# Minibinder substitutions against a Rhodococcus acyl-CoA thioester hydrolase

The target was an acyl-CoA thioester hydrolase from Rhodococcus, or possibly one domain of it. The binder was a 69-residue minibinder.

Target sequence: MTVTLPTYDQVVRLPREFGPLVVPPEYEDANGHMNIRHYLDLGAEAIDTAFRRIGLTDDYRATRRQGFFTAEHHLRYYAEVHVDHRVSAYFRVVERSDKIIHGMALLVDDTTEVLANTLEVVAPHVDLTTRRVVPFAPDVAEAVDRELAITEQVGWPVPVCGAMGIRAQRDRAGR

Starting binder sequence: SSSDDEDFERRRRYRFRSRDEDGREHRFIIDVTERRRGGKYQLSIRIRYLDFGNPPLSADALQEILPNH

This is the structural model for those sequences.
Amino acid sequence: MTVTLPTYDQVVRLPREFGPLVVPPEYEDANGHMNIRHYLDLGAEAIDTAFRRIGLTDDYRATRRQGFFTAEHHLRYYAEVHVDHRVSAYFRVVERSDKIIHGMALLVDDTTEVLANTLEVVAPHVDLTTRRVVPFAPDVAEAVDRELAITEQVGWPVPVCGAMGIRAQRDRAGR
Amino acid sequence: SSSDDEDFERRRRYRFRSRDEDGREHRFIIDVTERRRGGKYQLSIRIRYLDFGNPPLSADALQEILPNH
Repeated sequence: MTVTLPTYDQVVRLPREFGPLVVPPEYEDANGHMNIRHYLDLGAEAIDTAFRRIGLTDDYRATRRQGFFTAEHHLRYYAEVHVDHRVSAYFRVVERSDKIIHGMALLVDDTTEVLANTLEVVAPHVDLTTRRVVPFAPDVAEAVDRELAITEQVGWPVPVCGAMGIRAQRDRAGR
Repeated sequence: SSSDDEDFERRRRYRFRSRDEDGREHRFIIDVTERRRGGKYQLSIRIRYLDFGNPPLSADALQEILPNH
């Protein structure tokens, strides 16, 4: 199945989560390209940065005893990235429930102006004491909805894999 | 060369366990799909975290599932 990818120019209209980062020689594999393990690390950092921007910070975690875990990641690699290239990362919310965010980090190569990699994520919100999935506080839900509304304005569909997403919630809190 | 450009698709599934700093065991399923179509190579990796969380994958596990490191 062919997924329509956004162009570099479309992706960079989003708020930049981090970068530009110059790819250092330490990231190189035996084939002269960035080792694919670093795409996961960079994508995860972009997700963390976006979540902190939405309000899901260390202080949130400490004061509310709530935070995010990861249920699923899906990485797709579209272009090789070379040492000395510049890379930047971006994030879009795809959807949310009362308890879960479905999103995507997008890593671009600024040197060649292409989308290099996507890291799709399903991230449940959890009570850190019980480790059960619990609803967002209203202020977080509002922040996620603002993010979703902004990203919808970009006019291109998030290139989701089609194999992951938000499913029916189990009520682990015992209501 | 024609052999280097031939279409293929390969899928592999790996099951791993790791322990976090608190000694909690985490299980994951990792699906790796490699595809070549019309000379274009595509790699995708799906990771399902069966016990929720963000435990680090071991370097040995990453080496076994990744085509390069």

The site combined a target strand, A71 to Y77, with the preceding loop and a helix bearing I36, R37, L40 and D41. The binder's third strand paired with the target strand through backbone hydrogen bonds from binder L43, I45, I47 and Y49.

Every structure and binding outcome here came from computation rather than experiment. Each step made two binder substitutions in the running best, initially the starting design.

## Step 1: I45→Q and L66→M

Binder I45 paired with target L75 and packed against L75 and Y77, while the binder's loop residue L66 touched target I36 and R37. Predicted affinity after these substitutions turned out about the same, and neither was kept. Q45 preserved the pairing and packing and added a hydrogen bond to Y77, while M66 reached only I36. Binder G53 lost a backbone bond to target T70, so gains and losses may have cancelled.

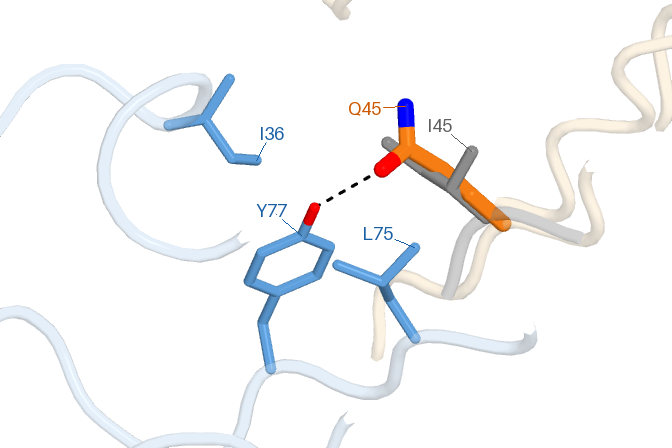
I45→Q is shown near target I36, L75 and Y77, with the old side chain gray, the new one orange and target residues blue. These views use one predicted model apiece and draw its polar contacts as dashes; the text goes by what most predictions agree on, which may be fewer bonds.

## Step 2: S44→G and Y49→M

Binder S44 grazed target H74, L75 and R76. Binder Y49 paired with target A71, packed along T70 to H73 and hydrogen-bonded to H73. With both replaced, binding was predicted to be far poorer. No reliable pose emerged. Methionine lacks tyrosine's ring and hydroxyl, and glycine tends to destabilize strands, so either could have been responsible.

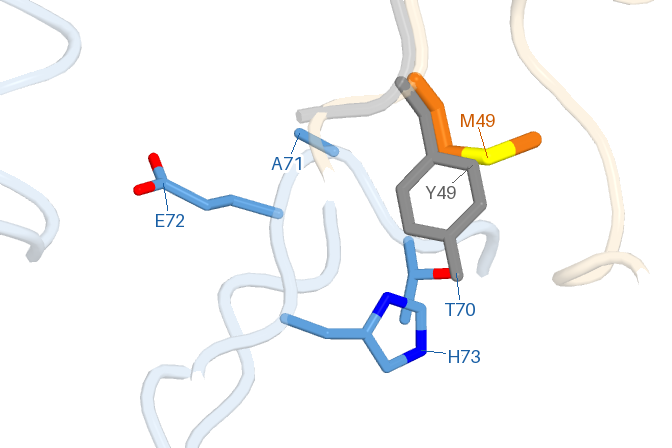
Y49→M is shown with target T70, A71, E72 and H73.

## Step 3: A59→S and L66→R

A59, in the binder's helix, only brushed target R37, and binder L66 lay against target I36 and R37. Per the model, binding moved upward, and this design became the running best. S59 hydrogen-bonded to target D41 and, through its backbone, to R37, while R66 made no lasting contact. Binder Q42 gained a bond to the backbone of target Y77 and packing on Y78, though G53 lost its bond to T70. A small hydroxyl plausibly suited the charged helix surface, but serine's contribution was not isolated.

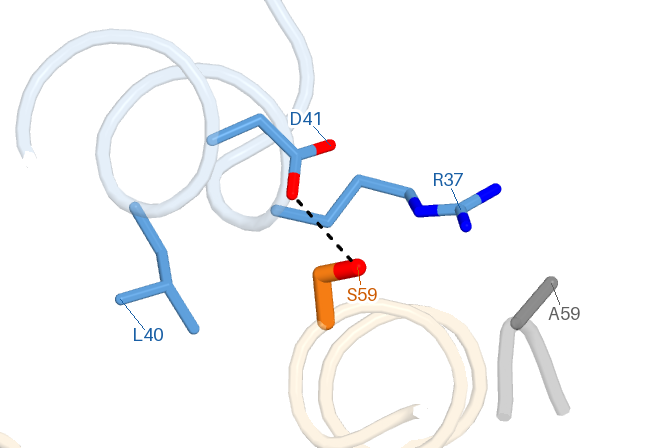
A59→S is shown near target R37, L40 and D41, with the old binder laid onto the new pose.

## Step 4: L43→N and I47→L

Binder L43 paired with and packed against target Y77, and binder I47 did the same with target H73. Predicted affinity turned out far lower. The binder could not be placed with confidence. Asparagine removed a hydrophobic side chain and leucine removed a strand-favoring β-branch, possibly weakening the paired strand at two points.

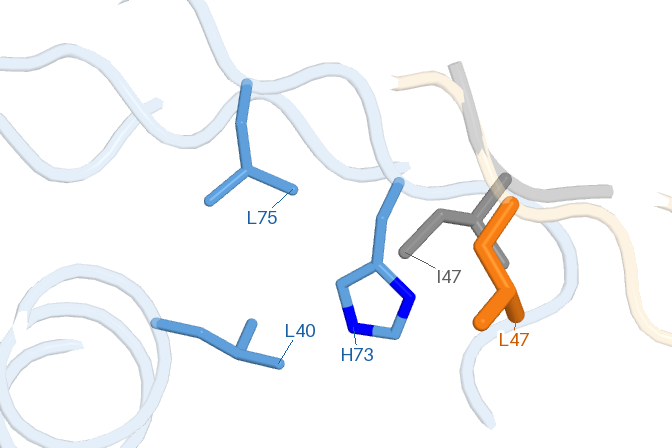
I47→L is shown with target L40, H73 and L75.

## Step 5: L43→V and Y49→S

Binder L43 rested on target Y77, and binder Y49 covered target T70 to H73. With these substitutions, binding was expected to be much poorer. V43 retained its pairing and packing, but S49 kept only the backbone bond to A71, and binder Q42 lost its contacts. The missing ring seemed the likelier cause, as serine was too short to cover that surface.

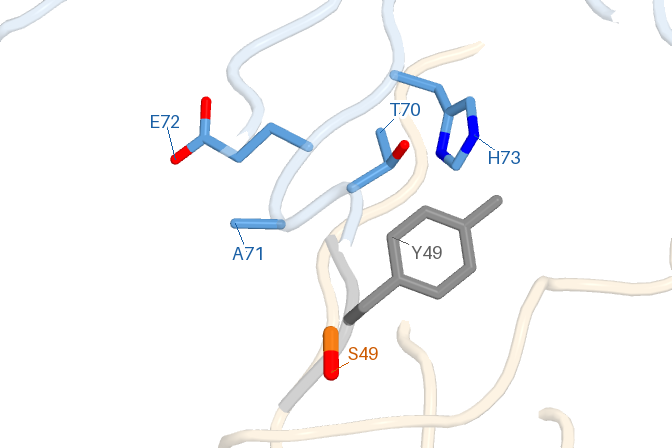
Y49→S is shown with target T70, A71, E72 and H73.

## Step 6: I45→V and S59→A

Binder I45 packed against target L75 and Y77, and binder S59 bonded to target R37 and D41. Modelled binding moved neither up nor down appreciably, so the running best stood. V45 still paired with and touched L75 but no longer reached Y77. A59 made no stable contact, and binder D60 and Q63 let go of R37. These contacts appeared dispensable, which cast doubt on serine as the source of step 3's gain.

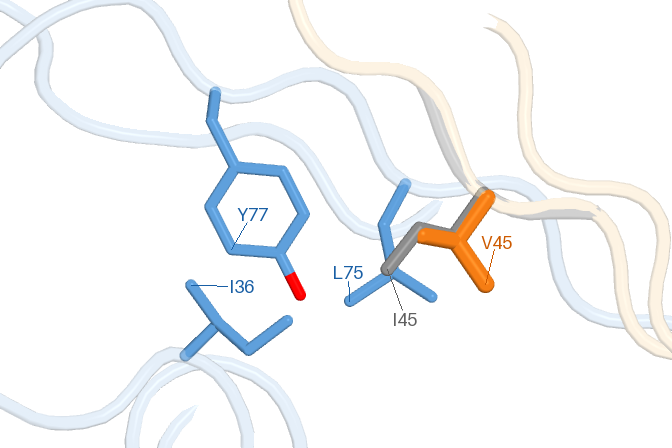
I45→V is shown with target I36, L75 and Y77.

## Step 7: L43→V and S59→Y

Binder L43 paired with target Y77, while binder S59 faced R37 and D41 on the target helix. Computed affinity turned out lower. V43 held its contacts, and Y59 packed against R37 and D41 and bonded to D41, but binder Q42 lost its bond to Y77. The contacts did not clearly explain the decline. Still, it was milder than in step 5, which shared V43, pointing to Y49→S as the greater cost there.

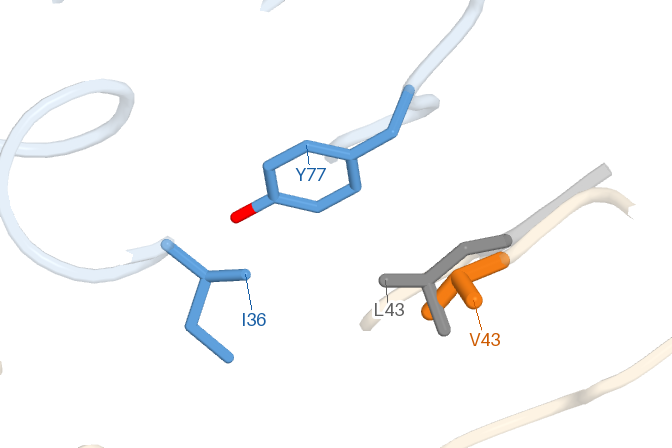
L43→V is shown with target I36 and Y77.

## Step 8: Q42→H and L43→D

Binder Q42 bonded to the backbone of target Y77 and touched Y78, and binder L43 packed against Y77. With both changed, the model expected poorer binding. H42 made no lasting contact, and D43 kept the backbone pairing without the packing. The binder's helix also lost its bond to target D41 and its salt bridge to R37. A short, charged aspartate was probably a poor partner for Y77's ring, although H42 may have contributed.

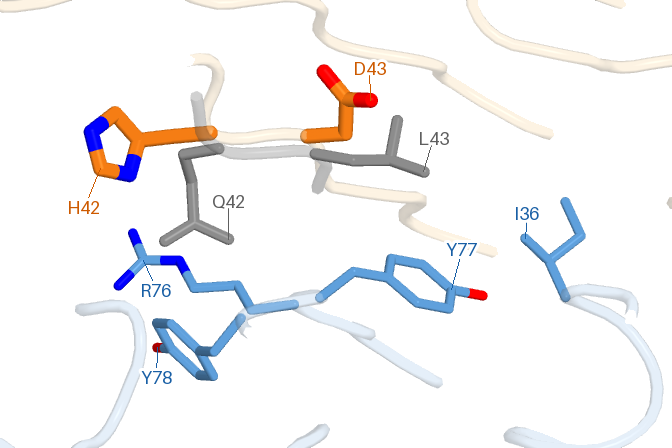
Q42→H and L43→D are shown with target I36, R76, Y77 and Y78.

## Step 9: L43→V and Y49→W

Binder L43 and Y49 sat at opposite ends of the paired stretch, against target Y77 and T70 to H73 respectively. Relative to the running best, predicted binding moved sharply downward. The pose shifted, and although V43 kept its contacts, W49 retained only the backbone bond to A71. Aromaticity alone seemed insufficient, perhaps because tryptophan could not match tyrosine's shape or its bond to H73.

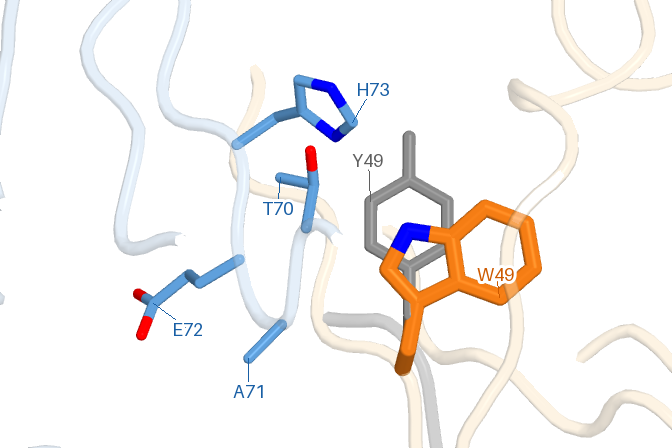
Y49→W is shown with target T70, A71, E72 and H73.

## Step 10: R48→Y and N54→Y

Binder R48 packed against target E72, and N54, in a binder loop, skimmed target F69. Predicted affinity came out far lower. There was no dependable pose to inspect. Losing a positive charge beside E72 may have hurt, as may replacing a turn-friendly asparagine with a bulky ring.

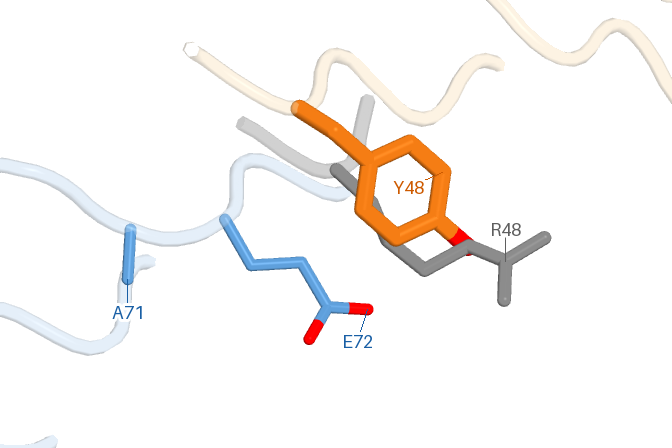
R48→Y is shown with target A71 and E72.

## Step 11: L43→R and L62→I

Binder L43 packed against target Y77, and L62, in the binder's helix, against target R37 and L40. After these substitutions, binding was predicted to be poorer. R43 kept both pairing and packing, but I62 no longer reached L40. Bonds to target D41 and the Y77 backbone from binder S59 and Q42 disappeared, as did binder D60's salt bridge to R37. Isoleucine may have seated the helix less well, though arginine could have shared the blame.

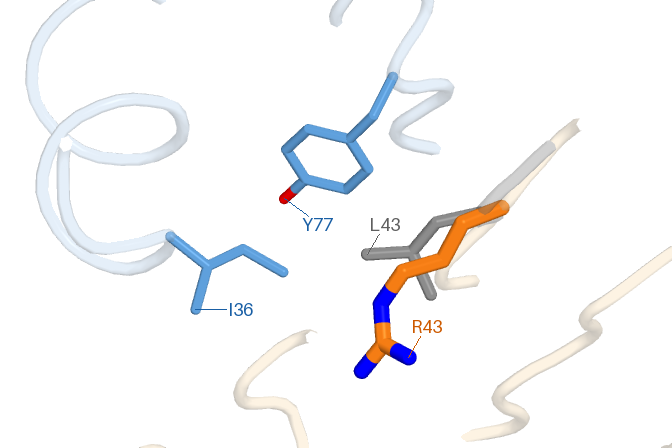
L43→R is shown with target I36 and Y77.

## Step 12: Y49→L and Q63→D

Binder Y49 spanned target T70 to H73, and Q63, in the binder's helix, touched and hydrogen-bonded to target R37. Per the model, binding moved far downward. No convincing pose was found. Since Q63's contacts had been lost without evident cost in step 6, suspicion fell mainly on leucine, which offered neither a flat ring nor a hydroxyl.

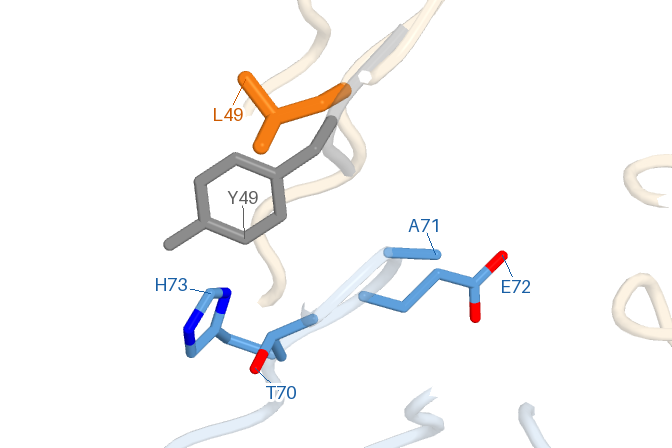
Y49→L is shown with target T70, A71, E72 and H73.

## Step 13: I47→M and P55→A

Binder I47 paired with and packed against target H73, while P55, in the binder's helix, had no persistent target contact. Computed affinity turned out much lower. The binder's placement became uncertain. Flexible methionine may have braced the strand less well than isoleucine, or the helix may have needed proline's rigidity.

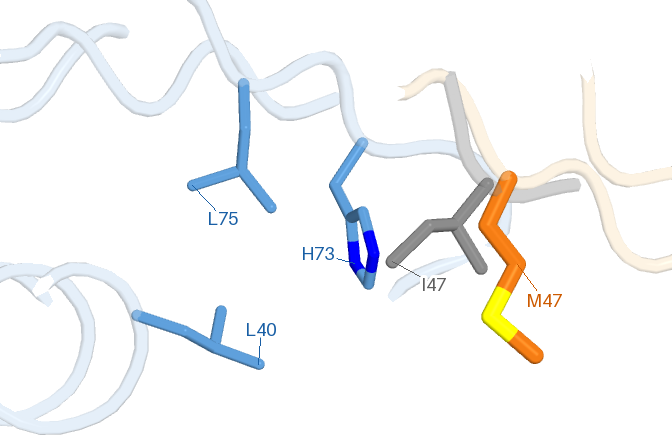
I47→M is shown with target L40, H73 and L75.

## Step 14: I47→H and N54→R

Binder I47 lay against target H73, and binder N54 scarcely reached target F69. With these changes, binding was expected to be far poorer. No trustworthy pose emerged. A polar ring probably suited position 47 badly, but N54 had also been replaced in step 10, leaving the cause open.

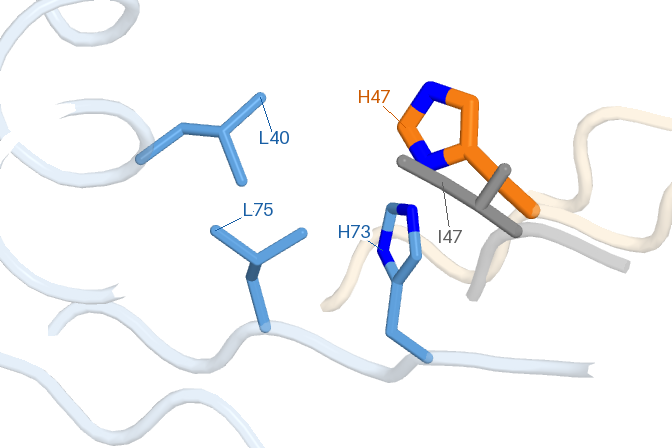
I47→H is shown with target L40, H73 and L75.

## Step 15: R24→Y and R48→A

R24, on the binder's second strand, touched target R131 despite their like charges, and binder R48 rested on target E72. Modelled binding moved steeply downward. Y24 made no stable contact, A48 still touched E72, and the pose shifted, with the binder's helix losing contacts to target R37 and D41. Removing an apparent repulsion was not enough to help. As in step 10, losing the positive charge near E72 may have mattered.

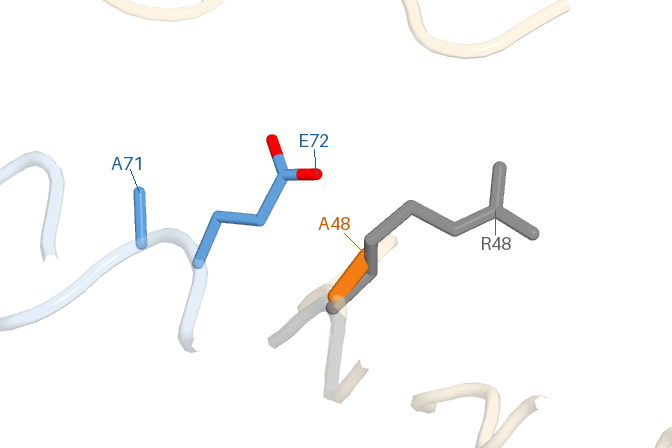
R48→A is shown with target A71 and E72.

## Step 16: I47→A and P55→A

Binder I47 faced target H73 from the middle of the paired strand, and binder P55 had no regular target partner. Predicted affinity turned out far lower. The model could not settle on a pose. Alanine removed both bulk and β-branching, consistent with a need for isoleucine's shape, although P55→A again confounded the reading.

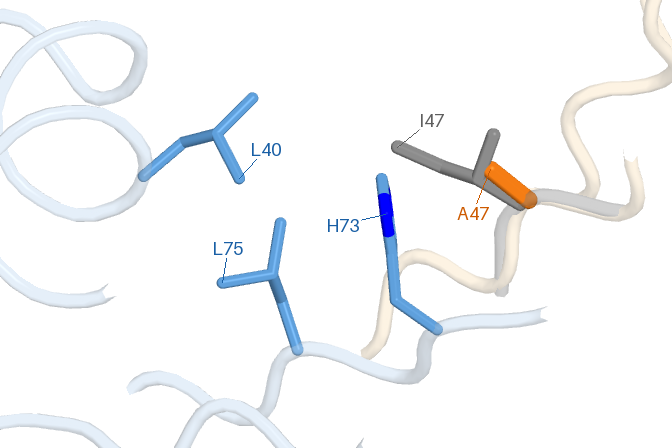
I47→A is shown with target L40, H73 and L75.

## Step 17: Q42→R and N68→G

Binder Q42 bonded to the backbone of target Y77 and packed against Y78, while N68, in the binder's tail, had no lasting contact. With both replaced, binding was predicted to be better, and the design became the running best. R42 kept the Y78 packing without the hydrogen bond, and G68 stayed free. Binder G53 regained its bond to target T70, P55 met H73, and S59 bonded to R37's backbone, though binder R46 and F52 each lost a contact. Arginine can lie favorably along an aromatic ring, but neither substitution could be credited alone.

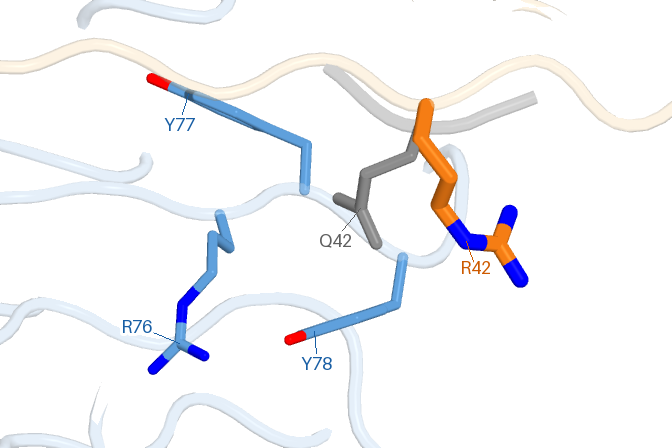
Q42→R is shown with target R76, Y77 and Y78.

## The final design

The best design came from step 17 and carried Q42→R, A59→S, L66→R and N68→G. Its modelled interface was confident, and its predicted binding was far better than that of the start.

Final binder sequence: SSSDDEDFERRRRYRFRSRDEDGREHRFIIDVTERRRGGKYRLSIRIRYLDFGNPPLSSDALQEIRPGH

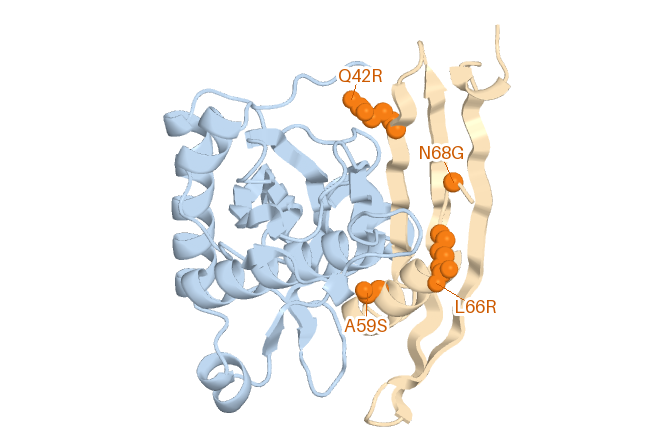
The final complex is shown with the target pale blue, the binder pale orange and side chains differing from the start as orange spheres.

## What the target wants from a binder

The predictions favored a strand paired with target Y77, L75, H73 and A71 through binder positions 43, 45, 47 and 49. Tyrosine at 49, covering T70 to H73, and isoleucine at 47, against H73 and L75, looked most important. Every replacement at either came with a large predicted loss, though always alongside a second substitution. Leucine was preferred at 43, whereas 45 tolerated glutamine or valine.

Around that strand, the predictions favored arginine at binder 46 and 48 beside target E72, and at 42 against Y78. The binder's helix met the target helix with a small residue at 59, D60 salt-bridged to R37, and L62 against I36, R37 and L40.

The predictions argued against replacing I47 or Y49, even with similar residues, and against short polar residues at 43. More tentatively, they disfavored removing R48 or disturbing N54 and P55 at the approach to the binder's helix.